The target was a nucleic acid-binding protein from Thermoprotei that contains a PIN domain.

Target sequence: MRVVVDASVVVKWAVPEPYSQEARKLRNDHLLGRVKAVAPPCLWLEVASALREYVIRGVLPNDKALTAAELLYQTEVEIEEVDPRQVLATALKHGVTTYDAAYVYLAEKHNTLLYTADEKLLKHPKARHIKDY

Starting binder: STPEERIEAGMGEAAEKIDELLEDPEFRKNFLKFLDSMKAGGKRYKAFKREIGVSEDADADAISDEDQKKFVKEELMRRARPKVKQDVYFN

In silico complex, binder last:
Amino acid sequence: MRVVVDASVVVKWAVPEPYSQEARKLRNDHLLGRVKAVAPPCLWLEVASALREYVIRGVLPNDKALTAAELLYQTEVEIEEVDPRQVLATALKHGVTTYDAAYVYLAEKHNTLLYTADEKLLKHPKARHIKDY
Amino acid sequence: STPEERIEAGMGEAAEKIDELLEDPEFRKNFLKFLDSMKAGGKRYKAFKREIGVSEDADADAISDEDQKKFVKEELMRRARPKVKQDVYFN
Repeated sequence: MRVVVDASVVVKWAVPEPYSQEARKLRNDHLLGRVKAVAPPCLWLEVASALREYVIRGVLPNDKALTAAELLYQTEVEIEEVDPRQVLATALKHGVTTYDAAYVYLAEKHNTLLYTADEKLLKHPKARHIKDY
Repeated sequence: STPEERIEAGMGEAAEKIDELLEDPEFRKNFLKFLDSMKAGGKRYKAFKREIGVSEDADADAISDEDQKKFVKEELMRRARPKVKQDVYFN
């Protein structure tokens, strides 16, 4: 079974934030092969951006952010290329950015759920808050 | 807890179950089928099949229990306790 994950979920695998328990349950299911976590190619840059913000705020040292990024990459979330034309169509249909639309597009394409901690995405029929995992 | 401690604890939670799961043939077969669907894990699984002398297209039934346990354990350990720390230390 596939699930789509975004950076708000993946960062919680490494950083103590609300709903980290639920996010780690999804990660463990992915590690054990119970679910296949998928994401568009922008996932890892978005994760890196979130970790950088944590460093700028003085909560996470540089070397630990680099280690966290490597550990998160090693979970092997499946990166799936997306057709930019289909992503644009999805963005226009739902009134969202193309970056958000890439995740929504994959969830629609596979007829599966997008797990997110971003409440703005929850208006979409395929989106579920990570707290409900 | 520190971010490091949470990373290690999260990876360790998956590892706690590895020995129990390895004894279950249905888990091993389902996990190997899952690996066939993955890009990186699928490549490693095909390479393992070549190493033990079976067809890359063979399913788990062509692989002994001993070889299944060995490879599945290595894959679960990679996913739960990654080599990233070792690679970082060698940079």

Nothing was measured at the bench; every structure and every effect on binding came from computation.

## Design 1: positions 4 and 21

We began with p.Glu4Arg and p.Leu21Met in the binder's first helix, and the pair was predicted to be damaging. One change reversed a charge, and the other made a branched hydrophobic side chain more flexible. Neither this design nor the starting one could be placed reliably on the target, so there were no contacts to explain the difference. The starting sequence remained the working design.

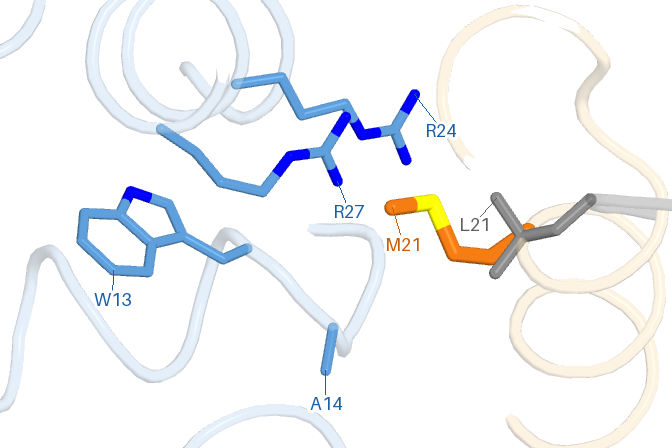
The binder's p.Leu21Met is shown with the old binder laid onto the new pose, the old side chain in gray, the new in orange, and target Trp13, Ala14, Arg24 and Arg27 in blue. Only one of the repeated predictions is pictured each time, with dashes for its possible hydrogen bonds; only those that persist from model to model count as bonds in the text.

## Design 2: positions 10 and 83

With p.Gly10Glu and p.Lys83Arg, the binder was predicted to bind far better, and this became the working design. It now had a credible place on the target. Arg83, in its fourth helix, lay against target Arg27 and Leu31, despite sharing Arg27's positive charge. Glu10 made no lasting contact, although replacing glycine may have steadied the first helix. Because the changes came together, neither could take the credit alone.

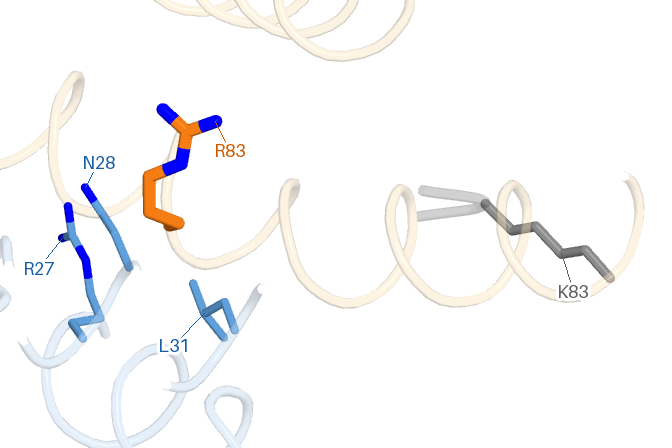
The binder's p.Lys83Arg is shown with target Arg27, Asn28 and Leu31, the old binder laid onto the new pose.

## Design 3: position 40

The change p.Ala40Lys, in the third helix, was predicted to be tolerated. Alanine had only grazed target Glu76, whereas lysine rested against it and hydrogen-bonded to target Tyr73. Meanwhile, binder Arg79 lost its salt bridge to Glu76. Gain and loss may have cancelled, and the working design kept alanine.

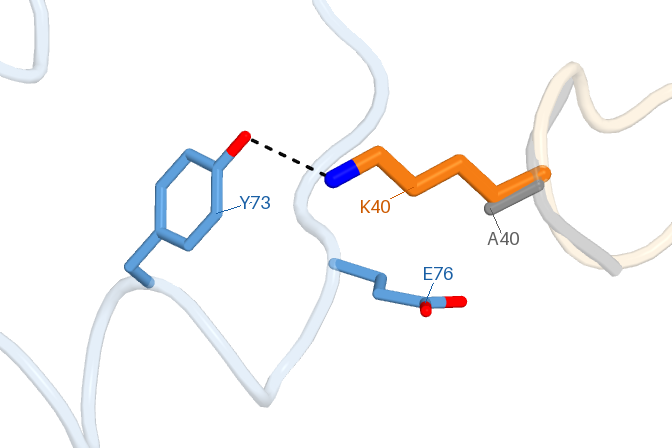
The binder's p.Ala40Lys is shown with target Tyr73 and Glu76.

## Design 4: positions 38 and 85

Together, p.Met38Tyr and p.Lys85Tyr were predicted to be damaging, and neither was kept. Met38, in a binder loop, had lain against target Lys36 and Glu78. Tyrosine retained those contacts and added hydrogen bonds to target His30 and the Glu76 backbone. In the fourth helix, Tyr85 met target Leu71 just as lysine had.

The cost seemed to lie elsewhere. Binder Lys39 lost its hydrogen bond to the backbone of target Ile79, and binder Tyr89 left Leu71. The salt bridge to Glu76 also passed from binder Arg79 to its neighbour Arg78. The bulky rings may have disturbed more than they added.

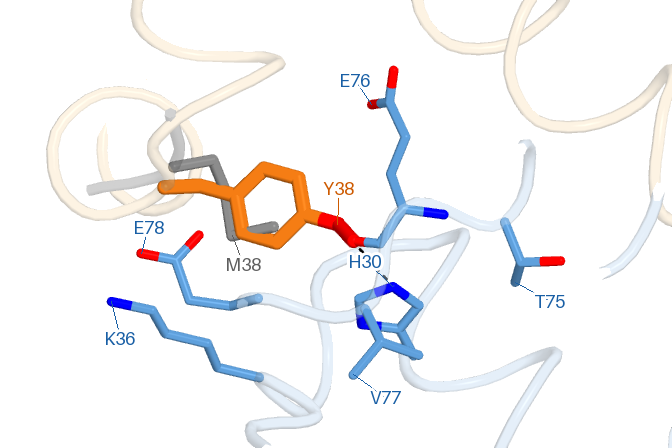
The binder's p.Met38Tyr is shown with target His30, Lys36, Glu76 and Glu78.

## Design 5: position 31

Predicted binding was essentially unchanged by p.Phe31Met in the second helix. Methionine covered target Leu32 and Gly33 as phenylalanine had, suggesting that this patch did not require an aromatic ring. Binder Ser37 gained a hydrogen bond to target Lys36, while other contacts slipped, including the salt bridge from binder Asp87 to target Arg24. The working design kept phenylalanine.

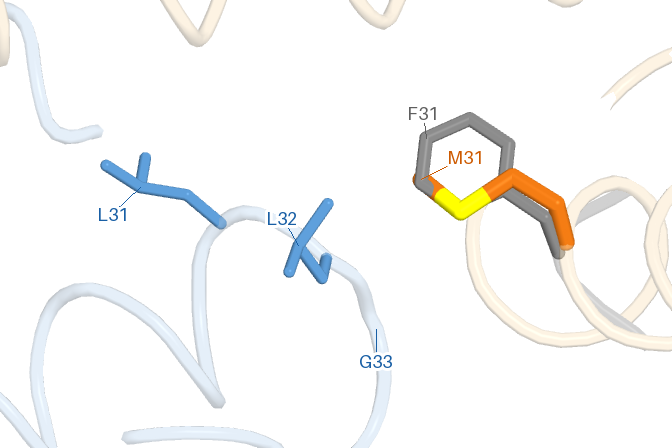
The binder's p.Phe31Met is shown with target Leu31, Leu32 and Gly33.

## Design 6: position 79

On its own, p.Arg79Thr was predicted to be severely damaging. From the fourth helix, arginine had hydrogen-bonded to the backbone of target His30 and Leu31, leaned on Leu31, and formed a salt bridge with target Glu76. With threonine, the binder no longer had a dependable position. A short, uncharged side chain presumably could not span those partners, and threonine also suits helices less well. Arginine stayed.

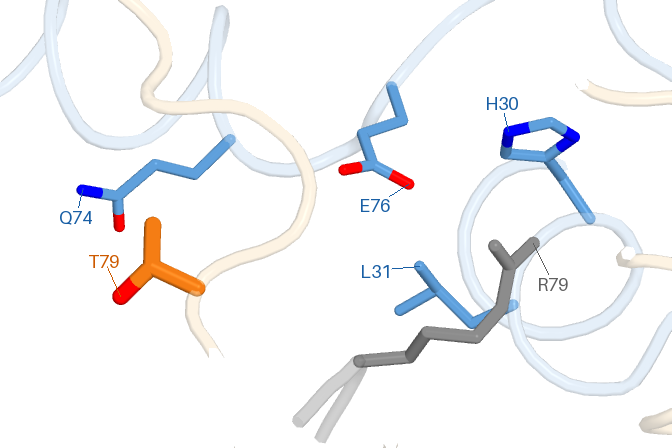
The binder's p.Arg79Thr is shown with target His30, Leu31, Gln74 and Glu76, the variant laid onto the earlier design's pose.

## Design 7: position 89

Near the end of the fourth helix, p.Tyr89Leu was predicted to be advantageous, and it entered the working design. Both residues hydrogen-bonded through their backbone to target Lys64, and leucine actually gave up tyrosine's contact with target Leu71. The contacts therefore did not explain the gain. Leucine's smaller size or stronger preference for helices may have helped.

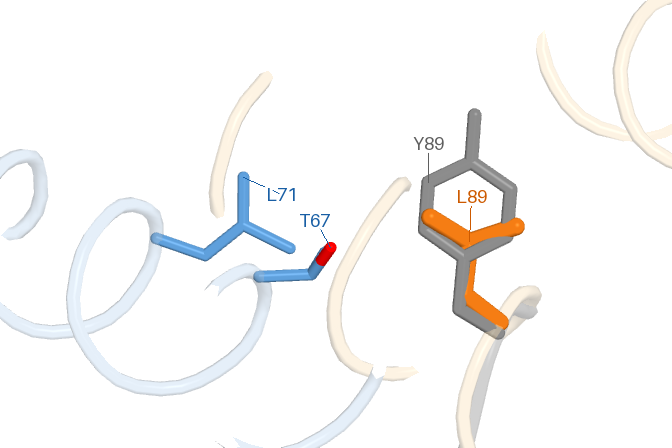
The binder's p.Tyr89Leu is shown with target Thr67 and Leu71.

## Design 8: positions 76 and 85

A binder carrying p.Leu76Arg and p.Lys85Gly was predicted to bind far worse, so it was set aside. These fourth-helix residues had rested on target Leu32 and Leu71, respectively, and without them the complex could not be modelled with confidence. Arginine put a charge where two leucines had met, while glycine removed a side chain and probably loosened the helix. Either could have been responsible.

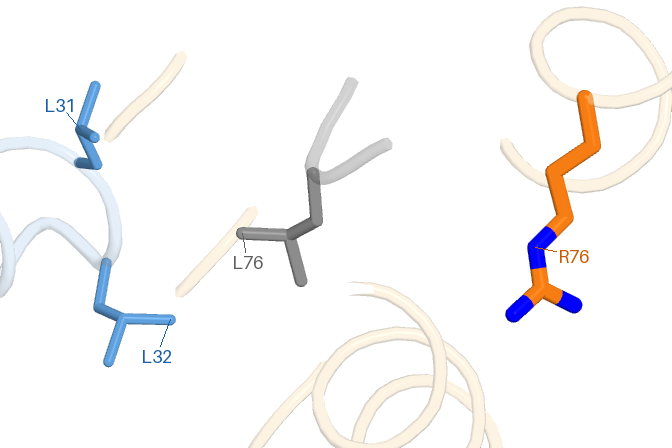
The binder's p.Leu76Arg is shown with target Leu31 and Leu32, the variant laid onto the earlier design's pose.

## Design 9: position 86

The prediction for p.Gln86Trp was that it would be strongly damaging. Glutamine, in the fourth helix, had sat against target Ala14 and Leu71, hydrogen-bonding to Arg27, Thr75 and the Leu71 backbone. Tryptophan lost those bonds but touched more of the target, including Trp13 and Leu72.

Nearby, binder Asp87 lost its salt bridge to Arg27, and binder Phe90 came away from Ala14. The large ring probably crowded the site and displaced its neighbours, so a wider footprint did not mean a better fit. The change was dropped.

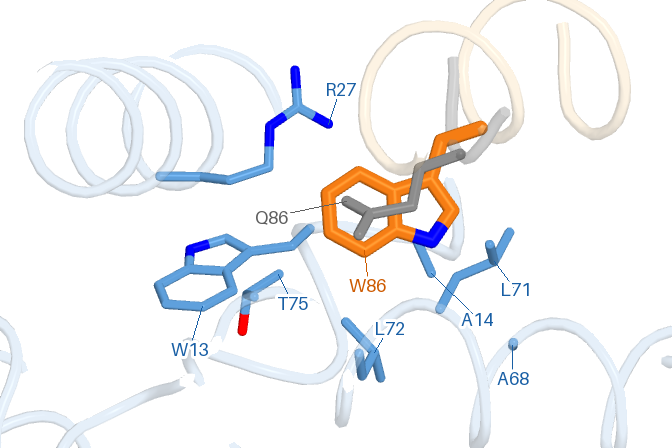
The binder's p.Gln86Trp is shown with target Trp13, Ala14, Arg27, Leu71, Leu72 and Thr75.

## Design 10: positions 87 and 91

At the binder's C-terminal end, p.Asp87Tyr with p.Asn91Gln was predicted to be tolerated. Aspartate had formed salt bridges with target Arg24 and Arg27, and asparagine had brushed target Pro16 and Arg24. Neither replacement held a steady contact, and binder Gln86 shifted from target Leu71 and Thr75 toward the Ala14 backbone. The salt bridges were apparently dispensable, perhaps because water competed for those charges. The working design stood.

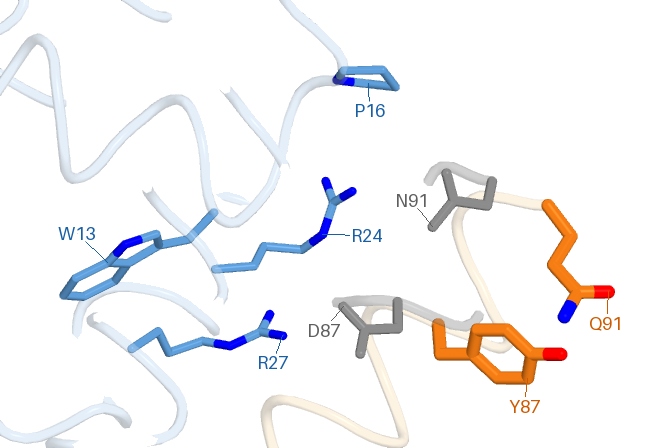
The binder's p.Asp87Tyr and p.Asn91Gln are shown with target Trp13, Pro16, Arg24 and Arg27.

## Design 11: position 34

The change p.Phe34Tyr was predicted to be neutral and was not adopted. Either ring, projecting from the second helix, lay against target Gly33 and Lys36. Tyrosine also hydrogen-bonded to target His30, including its backbone. Those bonds may only have repaid the cost of taking the hydroxyl out of water.

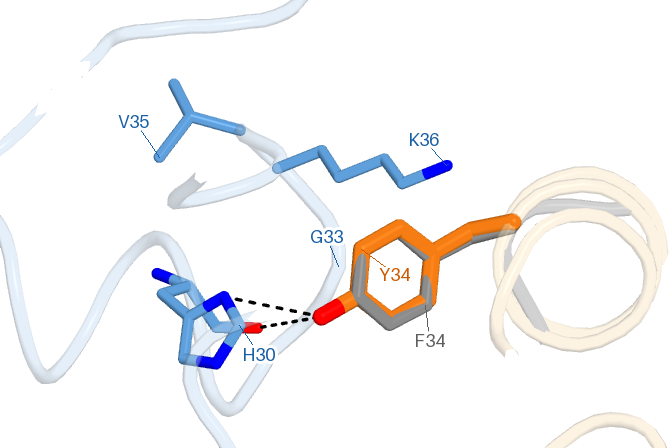
The binder's p.Phe34Tyr is shown with target His30, Gly33, Val35 and Lys36.

## Design 12: positions 39 and 90

Combining p.Lys39Arg with p.Phe90Tyr left predicted binding about where it was. In the third helix, arginine preserved lysine's hydrogen bonds to target Glu78 and Ile79, though it no longer rested against Glu78. The Glu78 bond used the binder's backbone, which plausibly helped it survive.

In the fourth helix, Phe90 had nestled among target Ala14, Lys64, Thr67 and Ala68. Tyrosine let go of Thr67 but hydrogen-bonded to the backbone of Lys64 and Ala68. Neither conservative change was carried forward.

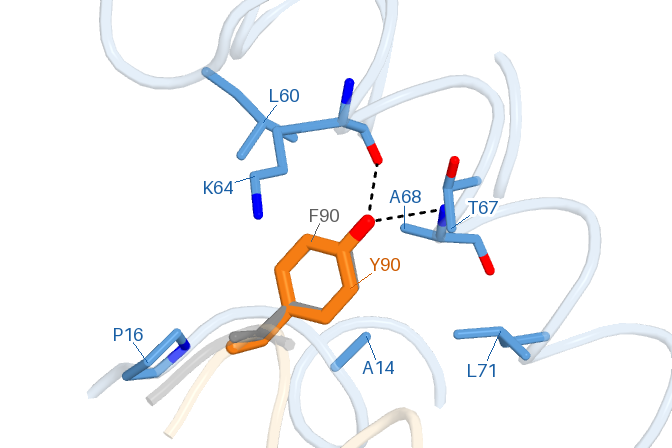
The binder's p.Phe90Tyr is shown with target Ala14, Lys64, Thr67 and Ala68.

## Design 13: positions 82 and 86

With p.Pro82Val and p.Gln86Leu, both in the fourth helix, the binder was predicted to bind better, and both joined the working design. Valine extended proline's contact with target Gln74 to Thr75. Leucine gave up glutamine's hydrogen bonds and settled against target Ala14, Leu71 and Leu72. Binder Arg83 also moved from target Arg27 and Leu31 to Asn28.

Leucine plausibly matched this hydrophobic patch without tryptophan's bulk, while removing proline may have made the helix more regular. Their separate contributions remained unknown.

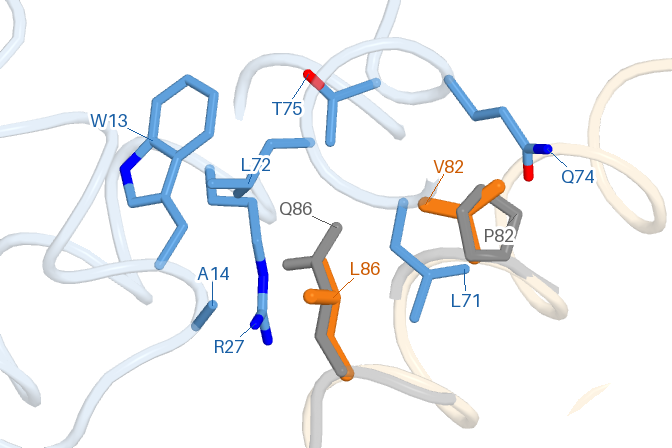
The binder's p.Gln86Leu and p.Pro82Val are shown with target Ala14, Leu71, Leu72, Gln74 and Thr75.

## Design 14: positions 31 and 37

In the second helix, p.Phe31Leu and p.Ser37Tyr were predicted to be damaging as a pair. Leucine scarcely reached target Leu32 and Gly33, which phenylalanine, and earlier methionine, had covered. Tyr37 kept the backbone hydrogen bond to target Lys36 but lost serine's side-chain bond.

Binder Arg79 also lost its salt bridge to target Glu76, and binder Glu75 drew close to that same negative charge. Any of these shifts could have contributed, and both changes were discarded.

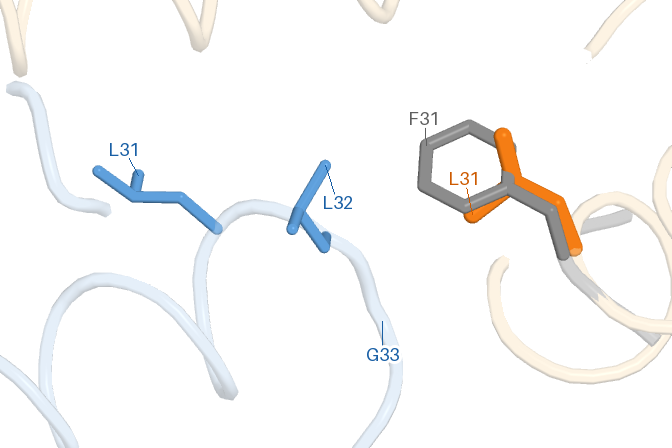
The binder's p.Phe31Leu is shown with target Leu31, Leu32 and Gly33.

## Design 15: position 90

The single change p.Phe90Gln was predicted to be tolerated. Glutamine left phenylalanine's contacts with target Lys64, Thr67 and Ala68 and lay along Ala14, Val15 and Pro16. There it hydrogen-bonded to target Arg24 and the backbone of Lys12 and Trp13. Binder Leu89 moved against Lys64 and Ala68, perhaps compensating for the missing ring. Phenylalanine remained in the working design.

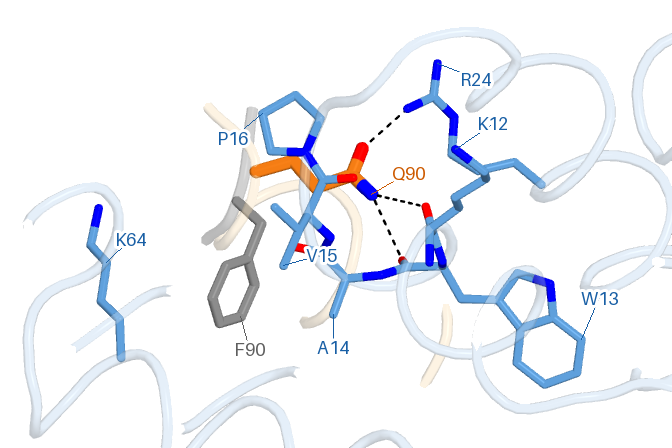
The binder's p.Phe90Gln is shown with target Lys12, Trp13, Ala14, Val15, Pro16, Arg24 and Lys64.

## Design 16: positions 27 and 90

No real difference in binding was predicted for p.Phe27Gly with p.Phe90Tyr, and neither was kept. Phe27, in the second helix, had only skimmed target Leu32, so glycine had little contact to lose. This time Tyr90 left phenylalanine's site for target Val15, Pro16 and Leu60, while binder Leu89 took up Thr67 and Ala68. The end of the helix seemed to allow more than one arrangement.

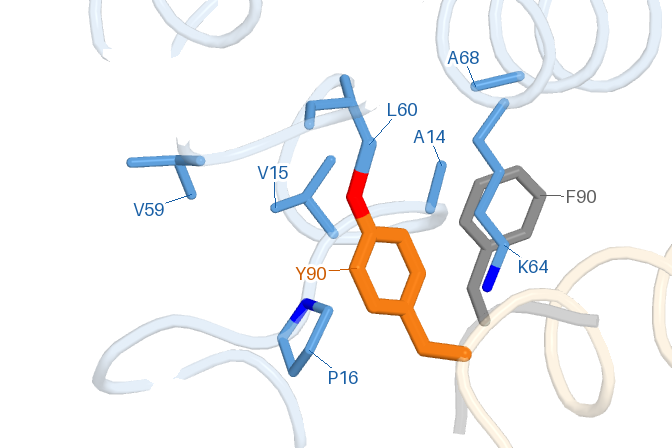
The binder's p.Phe90Tyr is shown with target Val15, Pro16, Leu60, Lys64 and Ala68.

## Design 17: positions 34 and 87

The pairing of p.Phe34Tyr and p.Asp87Phe was predicted to be tolerated. Tyr34 again added hydrogen bonds to target His30 while staying against Gly33 and Lys36. Phe87 gave up aspartate's salt bridge to target Arg27 and found no steady partner. Binder Arg79 lost its bridge to target Glu76 as well, suggesting that this bond alone did not explain arginine's importance. The working design was unchanged.

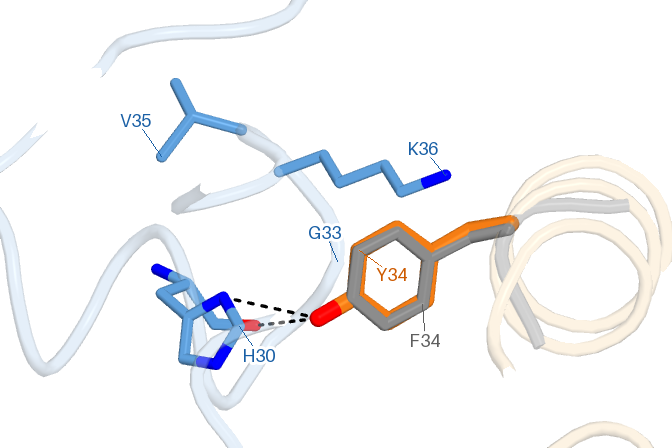
The binder's p.Phe34Tyr is shown with target His30, Gly33, Val35 and Lys36.

## Design 18: positions 21 and 86

A design with p.Leu21Glu and p.Leu86Ile was predicted to bind about as well as the working design, and it was not adopted. Leu21, in the first helix, had been at the fringe of target Leu32, and glutamate made no lasting contact. Ile86 stayed against target Ala14 and Leu71 but missed Leu72. A similarly sized hydrophobic side chain apparently served there, despite its different branching.

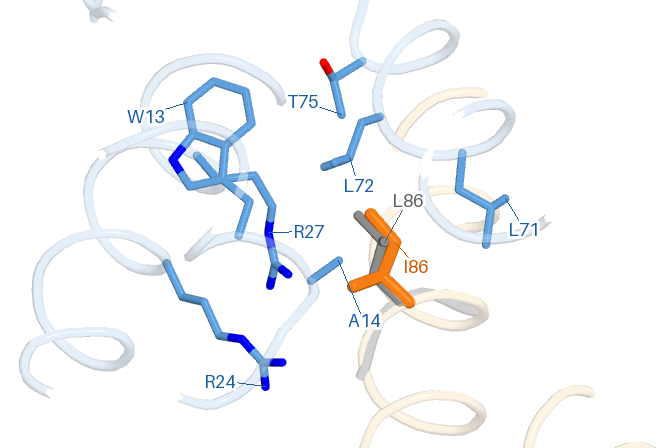
The binder's p.Leu86Ile is shown with target Ala14, Leu71, Leu72 and Thr75.

## What the predictions favored

The best binder was design 13, which carried p.Gly10Glu, p.Pro82Val, p.Lys83Arg, p.Gln86Leu and p.Tyr89Leu. It was predicted to bind far better than the starting sequence, through a confidently modelled interface.

Final binder: STPEERIEAEMGEAAEKIDELLEDPEFRKNFLKFLDSMKAGGKRYKAFKREIGVSEDADADAISDEDQKKFVKEELMRRARVRVKLDVLFN

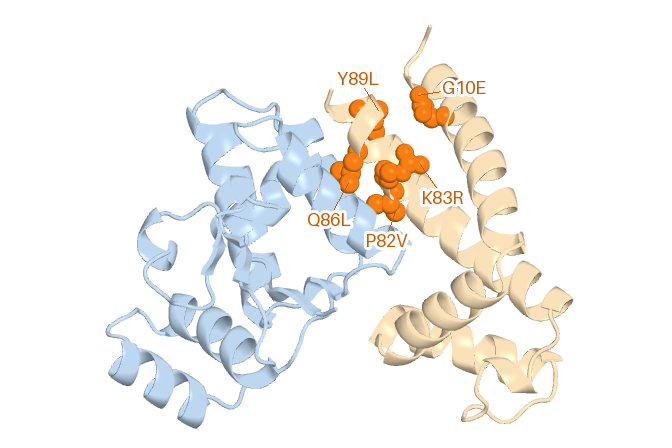
The whole final complex is shown with the target in pale blue, the binder in pale orange, and the side chains that differ from the start as orange spheres.

The predictions favored a binder whose fourth helix carried much of the interface. At position 79 they favored long, positively charged arginine, reaching target His30, Leu31 and Glu76. At 86 they favored a medium-sized hydrophobic residue against target Ala14 and Leu71, with Val82 beside target Gln74 and Thr75. Leucine was preferred to tyrosine at 89, and Arg83 was favored in combination with Glu10.

A second patch placed binder Phe31 and Phe34 over target Leu32, Gly33 and Lys36, with methionine acceptable at 31 and tyrosine at 34. Binder Ser37, Met38 and Lys39 followed the target's strand and loop at Lys36, Glu78 and Ile79, partly through backbone hydrogen bonds, while binder Arg44 paired with target Glu76. Binder positions 87 and 90 accepted quite different side chains.

The predictions argued against threonine at binder position 79, tryptophan at 86, and arginine at 76 combined with glycine at 85. They also disfavored paired tyrosines at 38 and 85, and leucine at 31 with tyrosine at 37. Overall, they favored side chains sized to their site that left neighbouring contacts in place, since extra bulk or hydrogen bonds alone did not reliably improve predicted binding.